The target was a DUF4280 domain-containing protein with the sequence: MPGLILHFGASVMCAHPPGLVTLPAPVQQKVLVGMQPVATALDTWLVSGCALTSSGGPFCATVQWQMFSTKVLAGGQPVVLQPSPPPGTGVGTGVSAPGPPMVQMMQIKVRGV

The starting antibody Fv, numbered sequentially along its heavy chain (HC) and light chain (LC), was: VH: DVQLQESGPSLVKPSQTLSLTCSVTGDSITRSLWSWIRKFPGNRLEYMGYVSPDGRTVYNPSLKSRISITRDTSKNQYYLDLNSVTTEDTATYYCANLDQGYWGQGTLVTVSA VL: DIVLTQSPATLSVTPGNSVSLSCRASQSVGTLLHWYQQKSHESPRLLIKAAKFRFSGIPSRFSGSGSGTDFTLSINSVETEDFGMYFCQQQYYLPYTFGGGTKLEIK

Predicted complex (target, then binder):
């Protein structure tokens, strides 16, 4: 499935605004897109400020991406792909409080399959 | 390298509070989720809860009235308090960063009169 | 709570043979299912993240598959260092839960 290669520094929100989704510690930093490390299947994307955190129940703690390249690897792991340019619904889900993340901004030039 | 080490008493009397410290080196506790897990005799594992990068906590509902997870970011440590323990709380307690695969060595805490 | 049922409870195998370990969830966990190895007196070691992604430093003889409710950990050509306990863990919904484990032992 072709898609845009996701990377460190992309602007992403969880399904429950204003929850901010970030990648603070990319697993690999050698393979870049737009001068930013490419995201892979082993990266953990953290959420801060999920609107559900005030409830005492489940809230988004991390995002698990669900769309990966079948051919492109970085650090031995499949790279994360997104099918559409931002802004839009990302292919992934919140962990602890399921719901799709929203990709607000990312690079739009480099695609993988 | 990231290392986690549990510390605290190995023997606690019933009705007292079990208190453990996880000391983390090689990474900041403000950059990931940090968990407590325990393993009972007979190899049953139970997820207890976590503290998030912004200091918020999530607890297993089975423990919610008894558990407290706190942290001290200046010492790079996080803590488990489990109140009103019984012999059924005897277990090996682990601190862990589940997303990055780091676990402490575990500490056996025995609850007995 | 989502119950994870591992089978068999014990697998006896001669080194060099291949095995498959099963984990079944009481309801769908998507792909948010992880596999751990734990040897005696050691901490759990993450083997497979998110059903199929082998974690850093894990030998290629380990592989994972499945989604939804049925998951498999495969070990091709078991080595003596592989004996121990194997646990699955779901991270789909709180509380996160672990399976009861499969003991892999020498035949």
């Amino acid at each position: 499935m072709p898609g845009l290669i996701l990377h460190f520094g992309a602007s992403v929100m969880c399904a429950h605004p204003p929850g901010l989704v970030t990648l603070p510690a990319p697993v690999q930093q050698k393979v870049l897109v737009g001068m930013q490390p490419v995201a892979t299947a082993l990266d953990t994307w953290l959420v801060s400020g999920c609107a559900l955190t005030s409830s005492g129940g489940p809230f988004c703690a991390t995002v698990q991406w669900q769309m990966f390249s079948t051919k492109v690897l970085a650090g031995g792991q499949p790279v994360v792909l997104q099918p559409s340019p931002p802004p839009g619904t990302g292919v992934g889900t919140g962990v602890s409080a399921p719901g799709p993340p929203m990709v607000q901004m990312m690079q739009i030039k480099v695609r993988g399959v | 390298d990231v290392q986690l080490q549990e510390s605290g008493p190995s023997l606690v009397k019933p009705s007292q509070t079990l208190s453990l410290t996880c000391s983390v080196t090689g990474d900041s506790i403000t950059r990931s989720l940090w968990s407590w897990i325990r393993k009972f005799p007979g190899n049953r594992l139970e997820y207890m809860g976590y503290v998030s990068p912004d200091g918020r906590t999530v607890y297993n509902p089975s423990l919610k009235s008894r558990i407290s997870i706190t942290r001290d970011t200046s010492k790079n440590q996080y803590y488990l308090d489990l109140n009103s323990v019984t012999t059924e709380d005897t277990a090996t307690y682990y601190c862990a960063n589940l997303d990055q695969g780091y676990w402490g060595q575990g500490t056996l805490v025995t609850v007995s009169a | 709570d989502i119950v994870l049922t591992q089978s068999p409870a014990t697998l006896s195998v001669t080194p060099g043979n291949s095995v498959s370990l099963s984990c079944r969830a009481s309801q769908s966990v998507g792909t948010l299912l992880h596999w751990y190895q734990q040897k005696s007196h050691e901490s759990p070691r993450l083997l497979i993240k998110a059903a199929k992604f082998r974690f850093s430093g894990i030998p290629s003889r380990f592989s994972g598959s499945g989604s939804g409710t049925d998951f498999t950990l495969s070990i091709n050509s078991v080595e003596t260092e592989d004996f121990g306990m194997y646990f699955c863990q779901q991270q789909y919904y709180l509380p996160y839960t672990f399976g009861g484990g499969t003991k892999l032992e020498i035949k």

All structures and binding outcomes described here were predicted computationally, and none was measured.

The first candidate carried HC R56D/D99N, and the predicted effect was strongly negative. In the starting design, HC R56 in CDR-H2 lay against target T53 and hydrogen bonded to it, while HC D99 in CDR-H3 rested on target T44. The substitutions reversed one charge and removed another. The variant could not be placed reliably on the target, and neither change could be singled out as the cause.

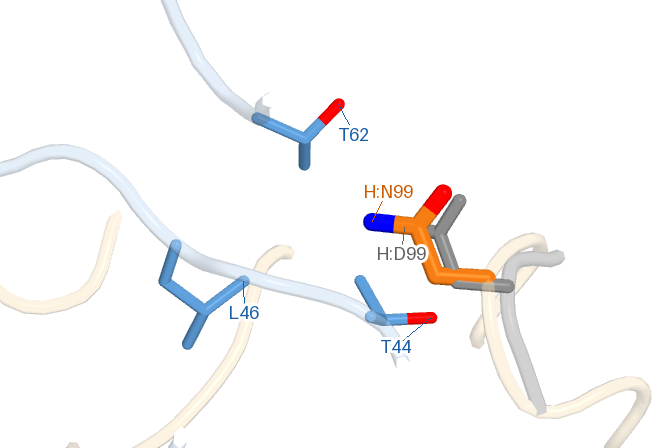
HC D99N is overlaid on the earlier pose, with the old side chain in gray, the new one in orange and target T44, L46 and T62 in blue. These views use one predicted model apiece and draw its polar contacts as dashes; only those that persist from model to model count as bonds in the text.

HC S32N/R56D was predicted to be harmful relative to the starting design. HC position 32, in CDR-H1, only grazed target L46 as either serine or asparagine. HC D56 lost the arginine's hydrogen bond and packing, keeping marginal contact with target T53 and F59. An acidic side chain may have suited this site poorly, although its effect was not isolated.

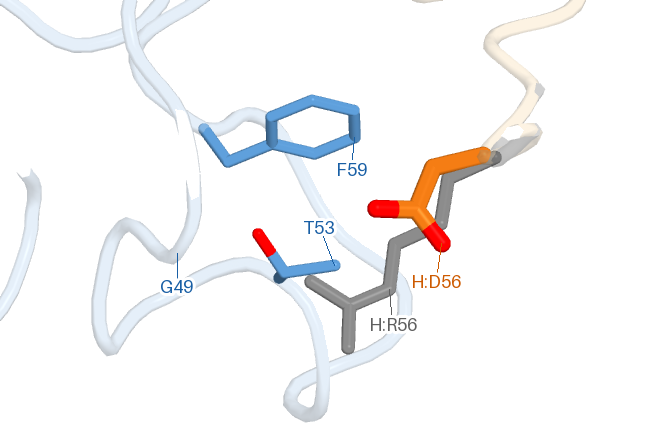
HC R56D is shown with target G49, T53 and F59.

The single substitution LC F53D, in CDR-L2, had a large negative predicted effect. The phenylalanine had packed against target A41, F68 and P78, and with aspartate no dependable binding mode emerged. This nonpolar patch probably offered a small, charged side chain little in return for giving up its surrounding water.

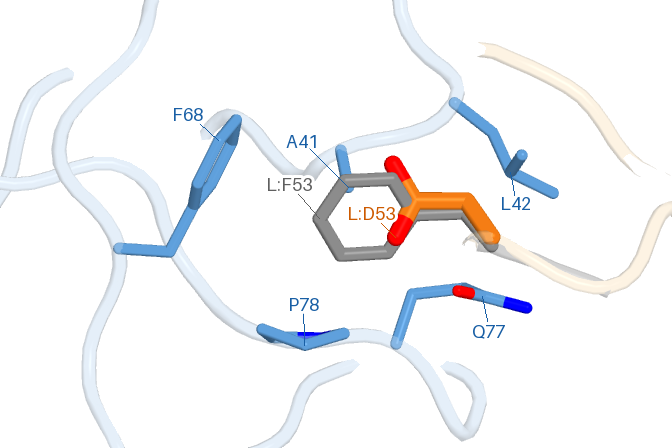
LC F53D is overlaid on the earlier pose beside target A41, L42, F68, Q77 and P78.

LC K49M, a framework substitution, was predicted to be harmful. The lysine had lain against target L42 while hydrogen bonding to that residue's backbone and to target T44. Methionine has a similar shape but cannot donate such bonds, and its complex was not modelled with confidence, which suggested that the lysine's amino group mattered.

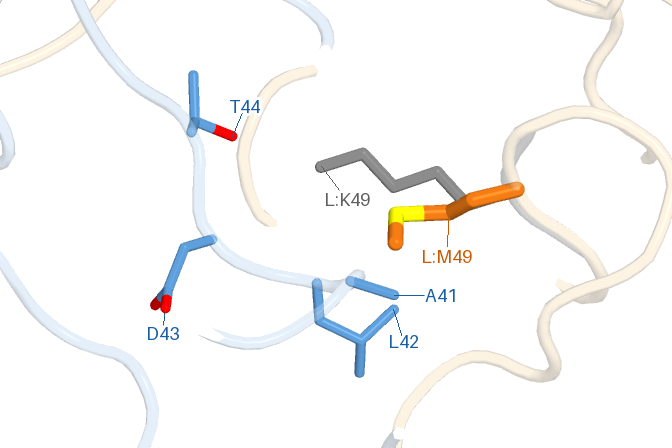
LC K49M is placed on the earlier pose with target A41, L42, D43 and T44.

For LC K49W/S56L, the predicted effect was strongly negative. LC S56 in CDR-L2 had only brushed target L42, whereas LC K49 had been hydrogen bonded to target L42 and T44. A rigid indole was unlikely to reproduce those bonds, but the variant's position was uncertain and a contribution from the leucine could not be excluded.

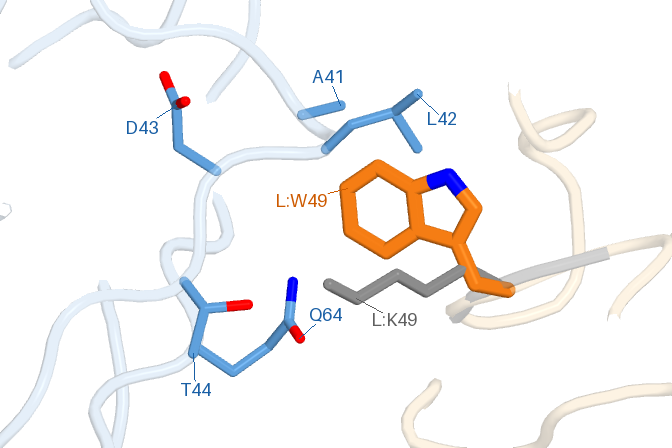
LC K49W is overlaid on the earlier pose near target A41 to T44 and Q64.

LC Y92Q, in CDR-L3, was predicted to be helpful and became the best design so far. The tyrosine had rested on target P98. The glutamine instead hydrogen bonded to the backbone of target G92, and its own backbone bonded to that of target G94. Neighbouring contacts shifted too: LC L32 moved from target V95 to T93, LC L94 moved from target S96 to G94, and LC Y96 also settled against target G94. Glycines leave the main chain accessible, so this stretch plausibly suited a slender polar partner.

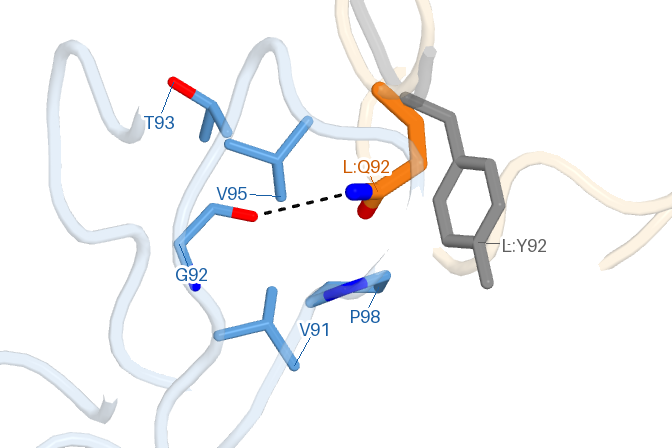
LC Y92Q is shown with target V91, G92, T93, V95 and P98.

Added to that design, LC F53W/Y96M was predicted to be very harmful. It enlarged the ring facing target A41, F68 and P78 and removed the CDR-L3 ring lying on target G94, and no reliable complex resulted. Crowding at the first site or lost packing at the second could have been responsible.

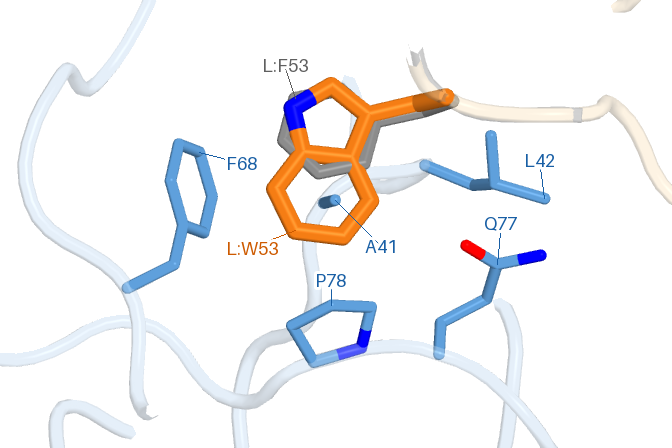
LC F53W is placed on the earlier pose among target A41, L42, F68, Q77 and P78.

The next candidate combined HC L33I with LC G30Y; the predicted effect was positive, and both were carried forward. In CDR-H1, HC I33 kept the leucine's contact with target A61 and also reached target L46. In CDR-L1, LC Y30 packed against target V91 and P98, where glycine had made no lasting contact. HC R31 also gained a hydrogen bond to the backbone of target P24. Covering more nonpolar surface was a likely benefit, although the credit could not be divided between the substitutions.

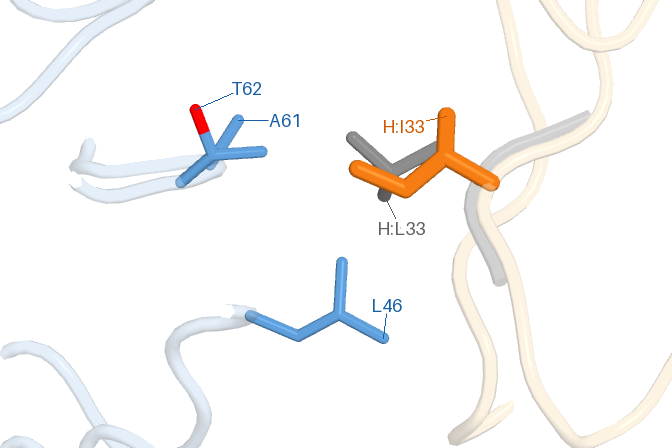
HC L33I is shown with target L46, A61 and T62.

HC I33V together with LC Y96L had a large negative predicted effect. The first shortened the side chain that met target L46 and A61, and the second replaced the flat ring on target G94 with a branched group. Either might have loosened the fit, but the modelled complex was too uncertain to show how.

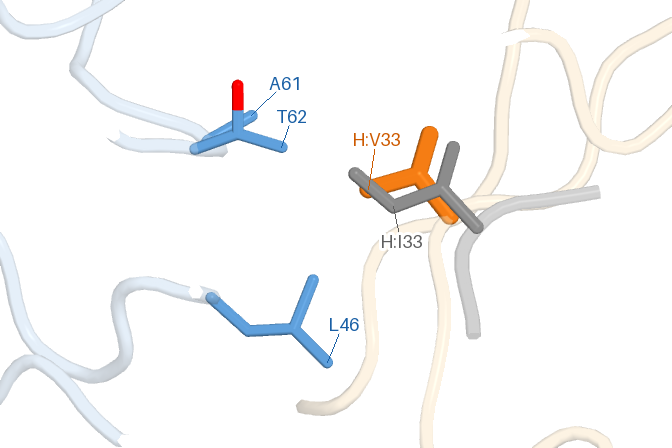
HC I33V appears beside target L46, A61 and T62.

LC Y30F was predicted to be harmless but brought no clear gain, so the tyrosine stayed. Phenylalanine held on to target P98 while losing the packing against target V91, and the backbone of HC D99 gained a hydrogen bond to target T44. The tyrosine hydroxyl therefore appeared dispensable.

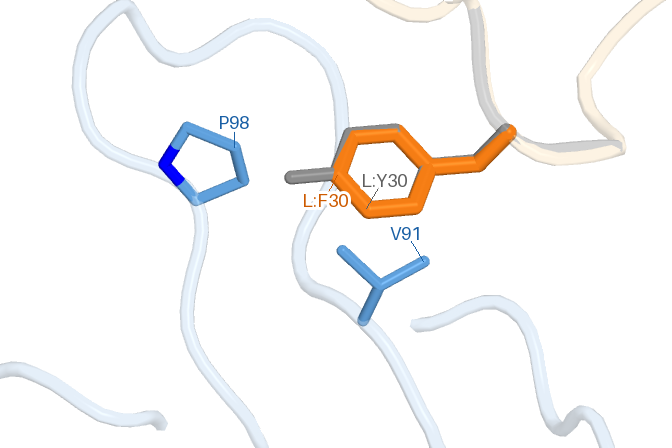
LC Y30F is shown with target V91 and P98.

The predicted effect of HC Y50L, in CDR-H2, was negative. In the best design so far, this tyrosine only skimmed target F59 and A61. Leucine made no persistent target contact, and LC Y96 lost its packing on target G94. The cost may thus have been indirect, arising from how leucine affected the position of CDR-L3.

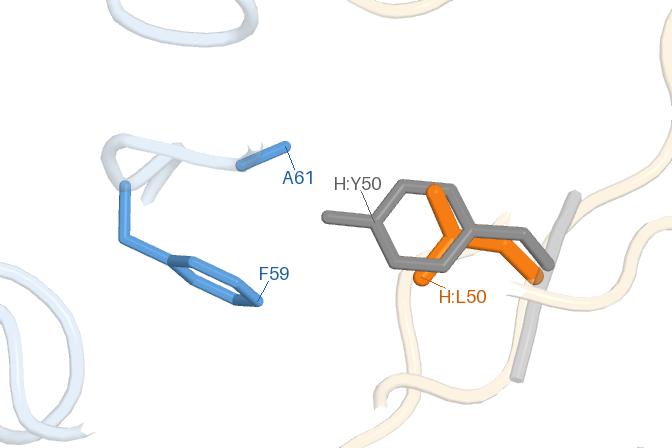
HC Y50L is drawn with target F59 and A61.

HC R56K paired with LC L32T was predicted to be helpful, and this candidate became the best design so far. HC R56 had packed against target T53, whereas the lysine merely grazed target F59. In CDR-L1, LC L32 had packed against target Q64 and T93, which the smaller, more polar threonine touched only lightly. Both positions lost packing, so the contacts did not explain the improvement.

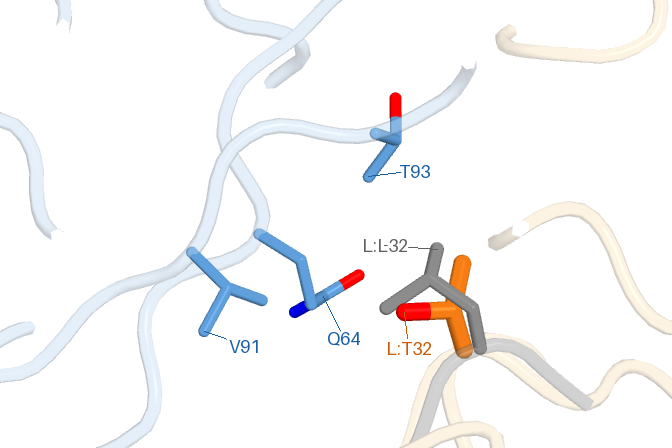
LC L32T is shown with target Q64, V91 and T93.

Combining HC D99N with LC Y30G gave a negative predicted effect. HC N99 still rested on target T44 and added a hydrogen bond to it through its own backbone, while the return to glycine removed the ring from target V91 and P98. Loss of that ring seemed the likelier cause, although the altered HC charge could also have contributed.

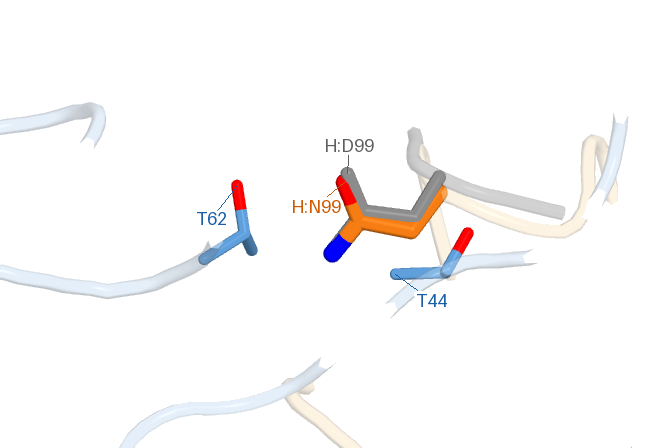
HC D99N appears with target T44 and T62.

HC R31L/Y50E was predicted to be roughly neutral and was not retained. HC position 31, in CDR-H1, remained at the fringe of target P24 and L46. HC E50 kept faint contact with target A61 but lost the tyrosine's light touch on target F59. An aromatic ring was apparently not required at HC position 50, at least in this pairing, even though leucine had fared poorly there.

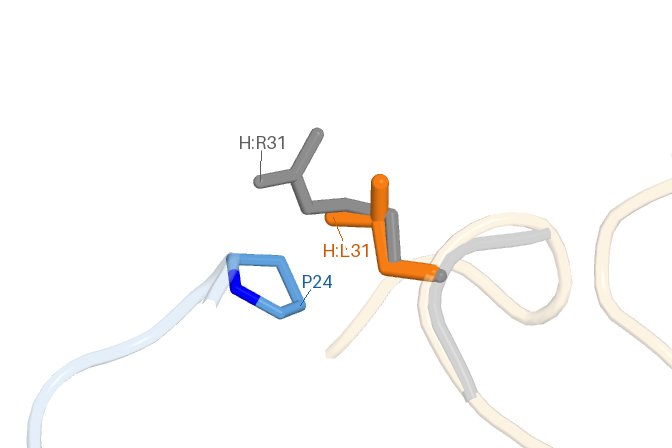
HC R31L is shown beside target P24.

A candidate bearing HC D99S and LC F53V was predicted to be highly harmful. Smaller side chains replaced both the aspartate on target T44 and the phenylalanine on target A41, F68 and P78, and no trustworthy arrangement was found. Valine, although nonpolar, may have been too short to span that patch, but the serine's effect was not tested separately.

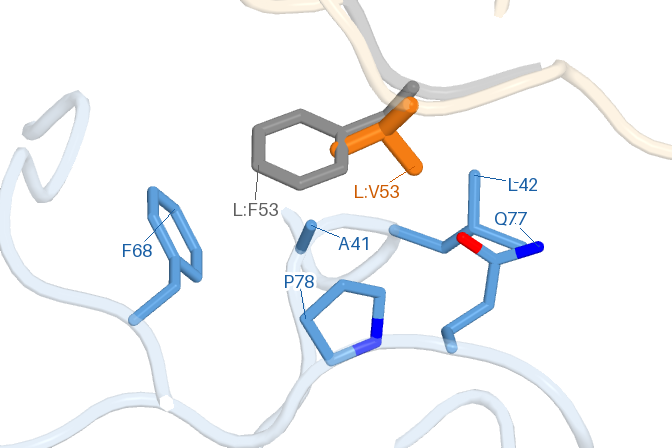
LC F53V is drawn with target A41, L42, F68, Q77 and P78.

With HC R31L and LC K49W, the predicted effect was strongly negative. HC R31 had been only loosely in touch with target P24 and L46, whereas LC K49 had supplied hydrogen bonds to target L42 and T44. The variant could not be positioned with confidence. Because HC R31L had been tolerated in another pairing, loss of the lysine was the more probable explanation.

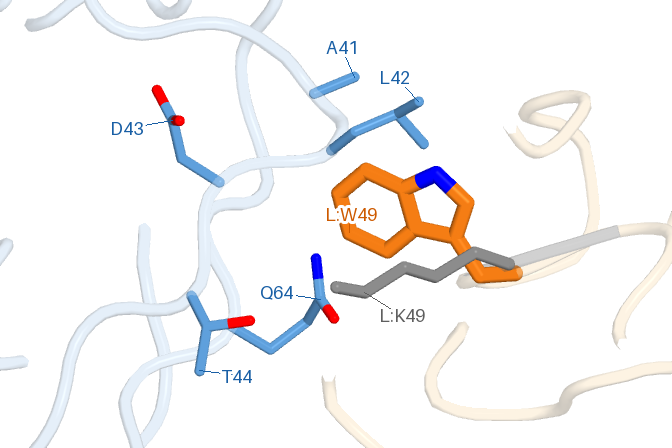
LC K49W is placed on the earlier pose with target A41 to T44 and Q64.

LC Y30E/Q92Y was predicted to be very harmful. LC E30 gave up the packing on target V91 and P98 and scarcely reached target Q66, to which LC T31 lost its hydrogen bond. LC Y92 took over the contact with target V91 and P98 and kept the main-chain bond to target G94, but lacked the glutamine's bond to target G92 and its packing on target T93. Covering the nonpolar patch from another position apparently did not make up for these changes.

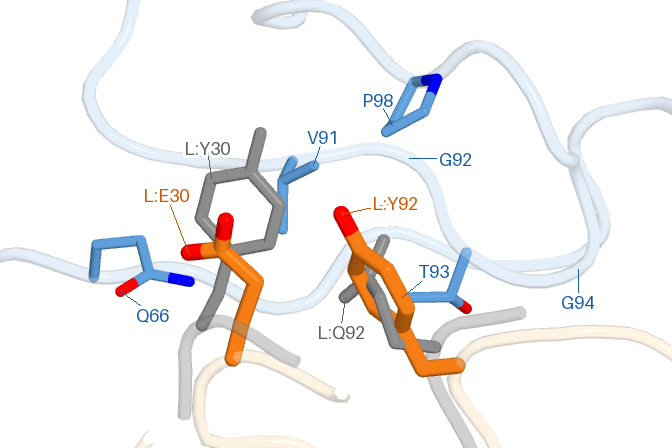
LC Y30E/Q92Y is shown with target Q66, V91, G92, T93, G94 and P98.

The best design overall carried HC L33I/R56K and LC G30Y/L32T/Y92Q. Their combined predicted effect relative to the starting design was strongly positive, and the interface was modelled with confidence. Its sequence was: VH: DVQLQESGPSLVKPSQTLSLTCSVTGDSITRSIWSWIRKFPGNRLEYMGYVSPDGKTVYNPSLKSRISITRDTSKNQYYLDLNSVTTEDTATYYCANLDQGYWGQGTLVTVSA VL: DIVLTQSPATLSVTPGNSVSLSCRASQSVYTTLHWYQQKSHESPRLLIKAAKFRFSGIPSRFSGSGSGTDFTLSINSVETEDFGMYFCQQQQYLPYTFGGGTKLEIK

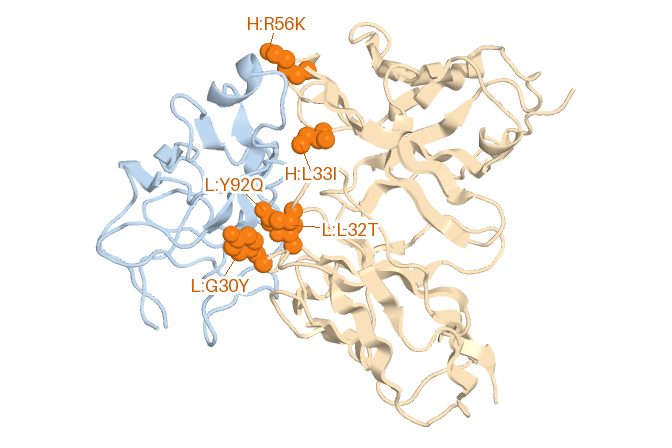
The whole final complex is shown with the target in pale blue, the binder in pale orange and the side chains that differ from the start as orange spheres.

Taken together, the predictions favored a binder that engaged this target mainly through its LC. On one side, they favored lysine at LC position 49, hydrogen bonding to target T44 and the backbone of target L42, and phenylalanine at LC position 53, covering target A41, F68 and P78. These were flanked by LC F55 on target L42 and a backbone bond from LC R54 to target Q77. On the other side, they favored glutamine at LC position 92 along target G92 to G94, with LC Y93, L94 and Y96 packed nearby. An aromatic ring at LC position 30, either tyrosine or phenylalanine, suited target P98, while LC T31 bonded to target Q66.

The HC supplied packing from I33 on target L46 and A61, V58 on target F59 and D99 on target T44. HC I33, HC K56 and LC T32 were each favored only as part of a pair, and HC positions 31 and 50 allowed some variation. Among single substitutions, the predictions argued against aspartate at LC position 53, methionine at LC position 49 and leucine at HC position 50. Less directly, the paired substitutions argued against tryptophan at LC position 49, resizing LC F53, removing the rings of LC Y30 or Y96, shortening HC I33, replacing HC D99 or placing aspartate at HC position 56.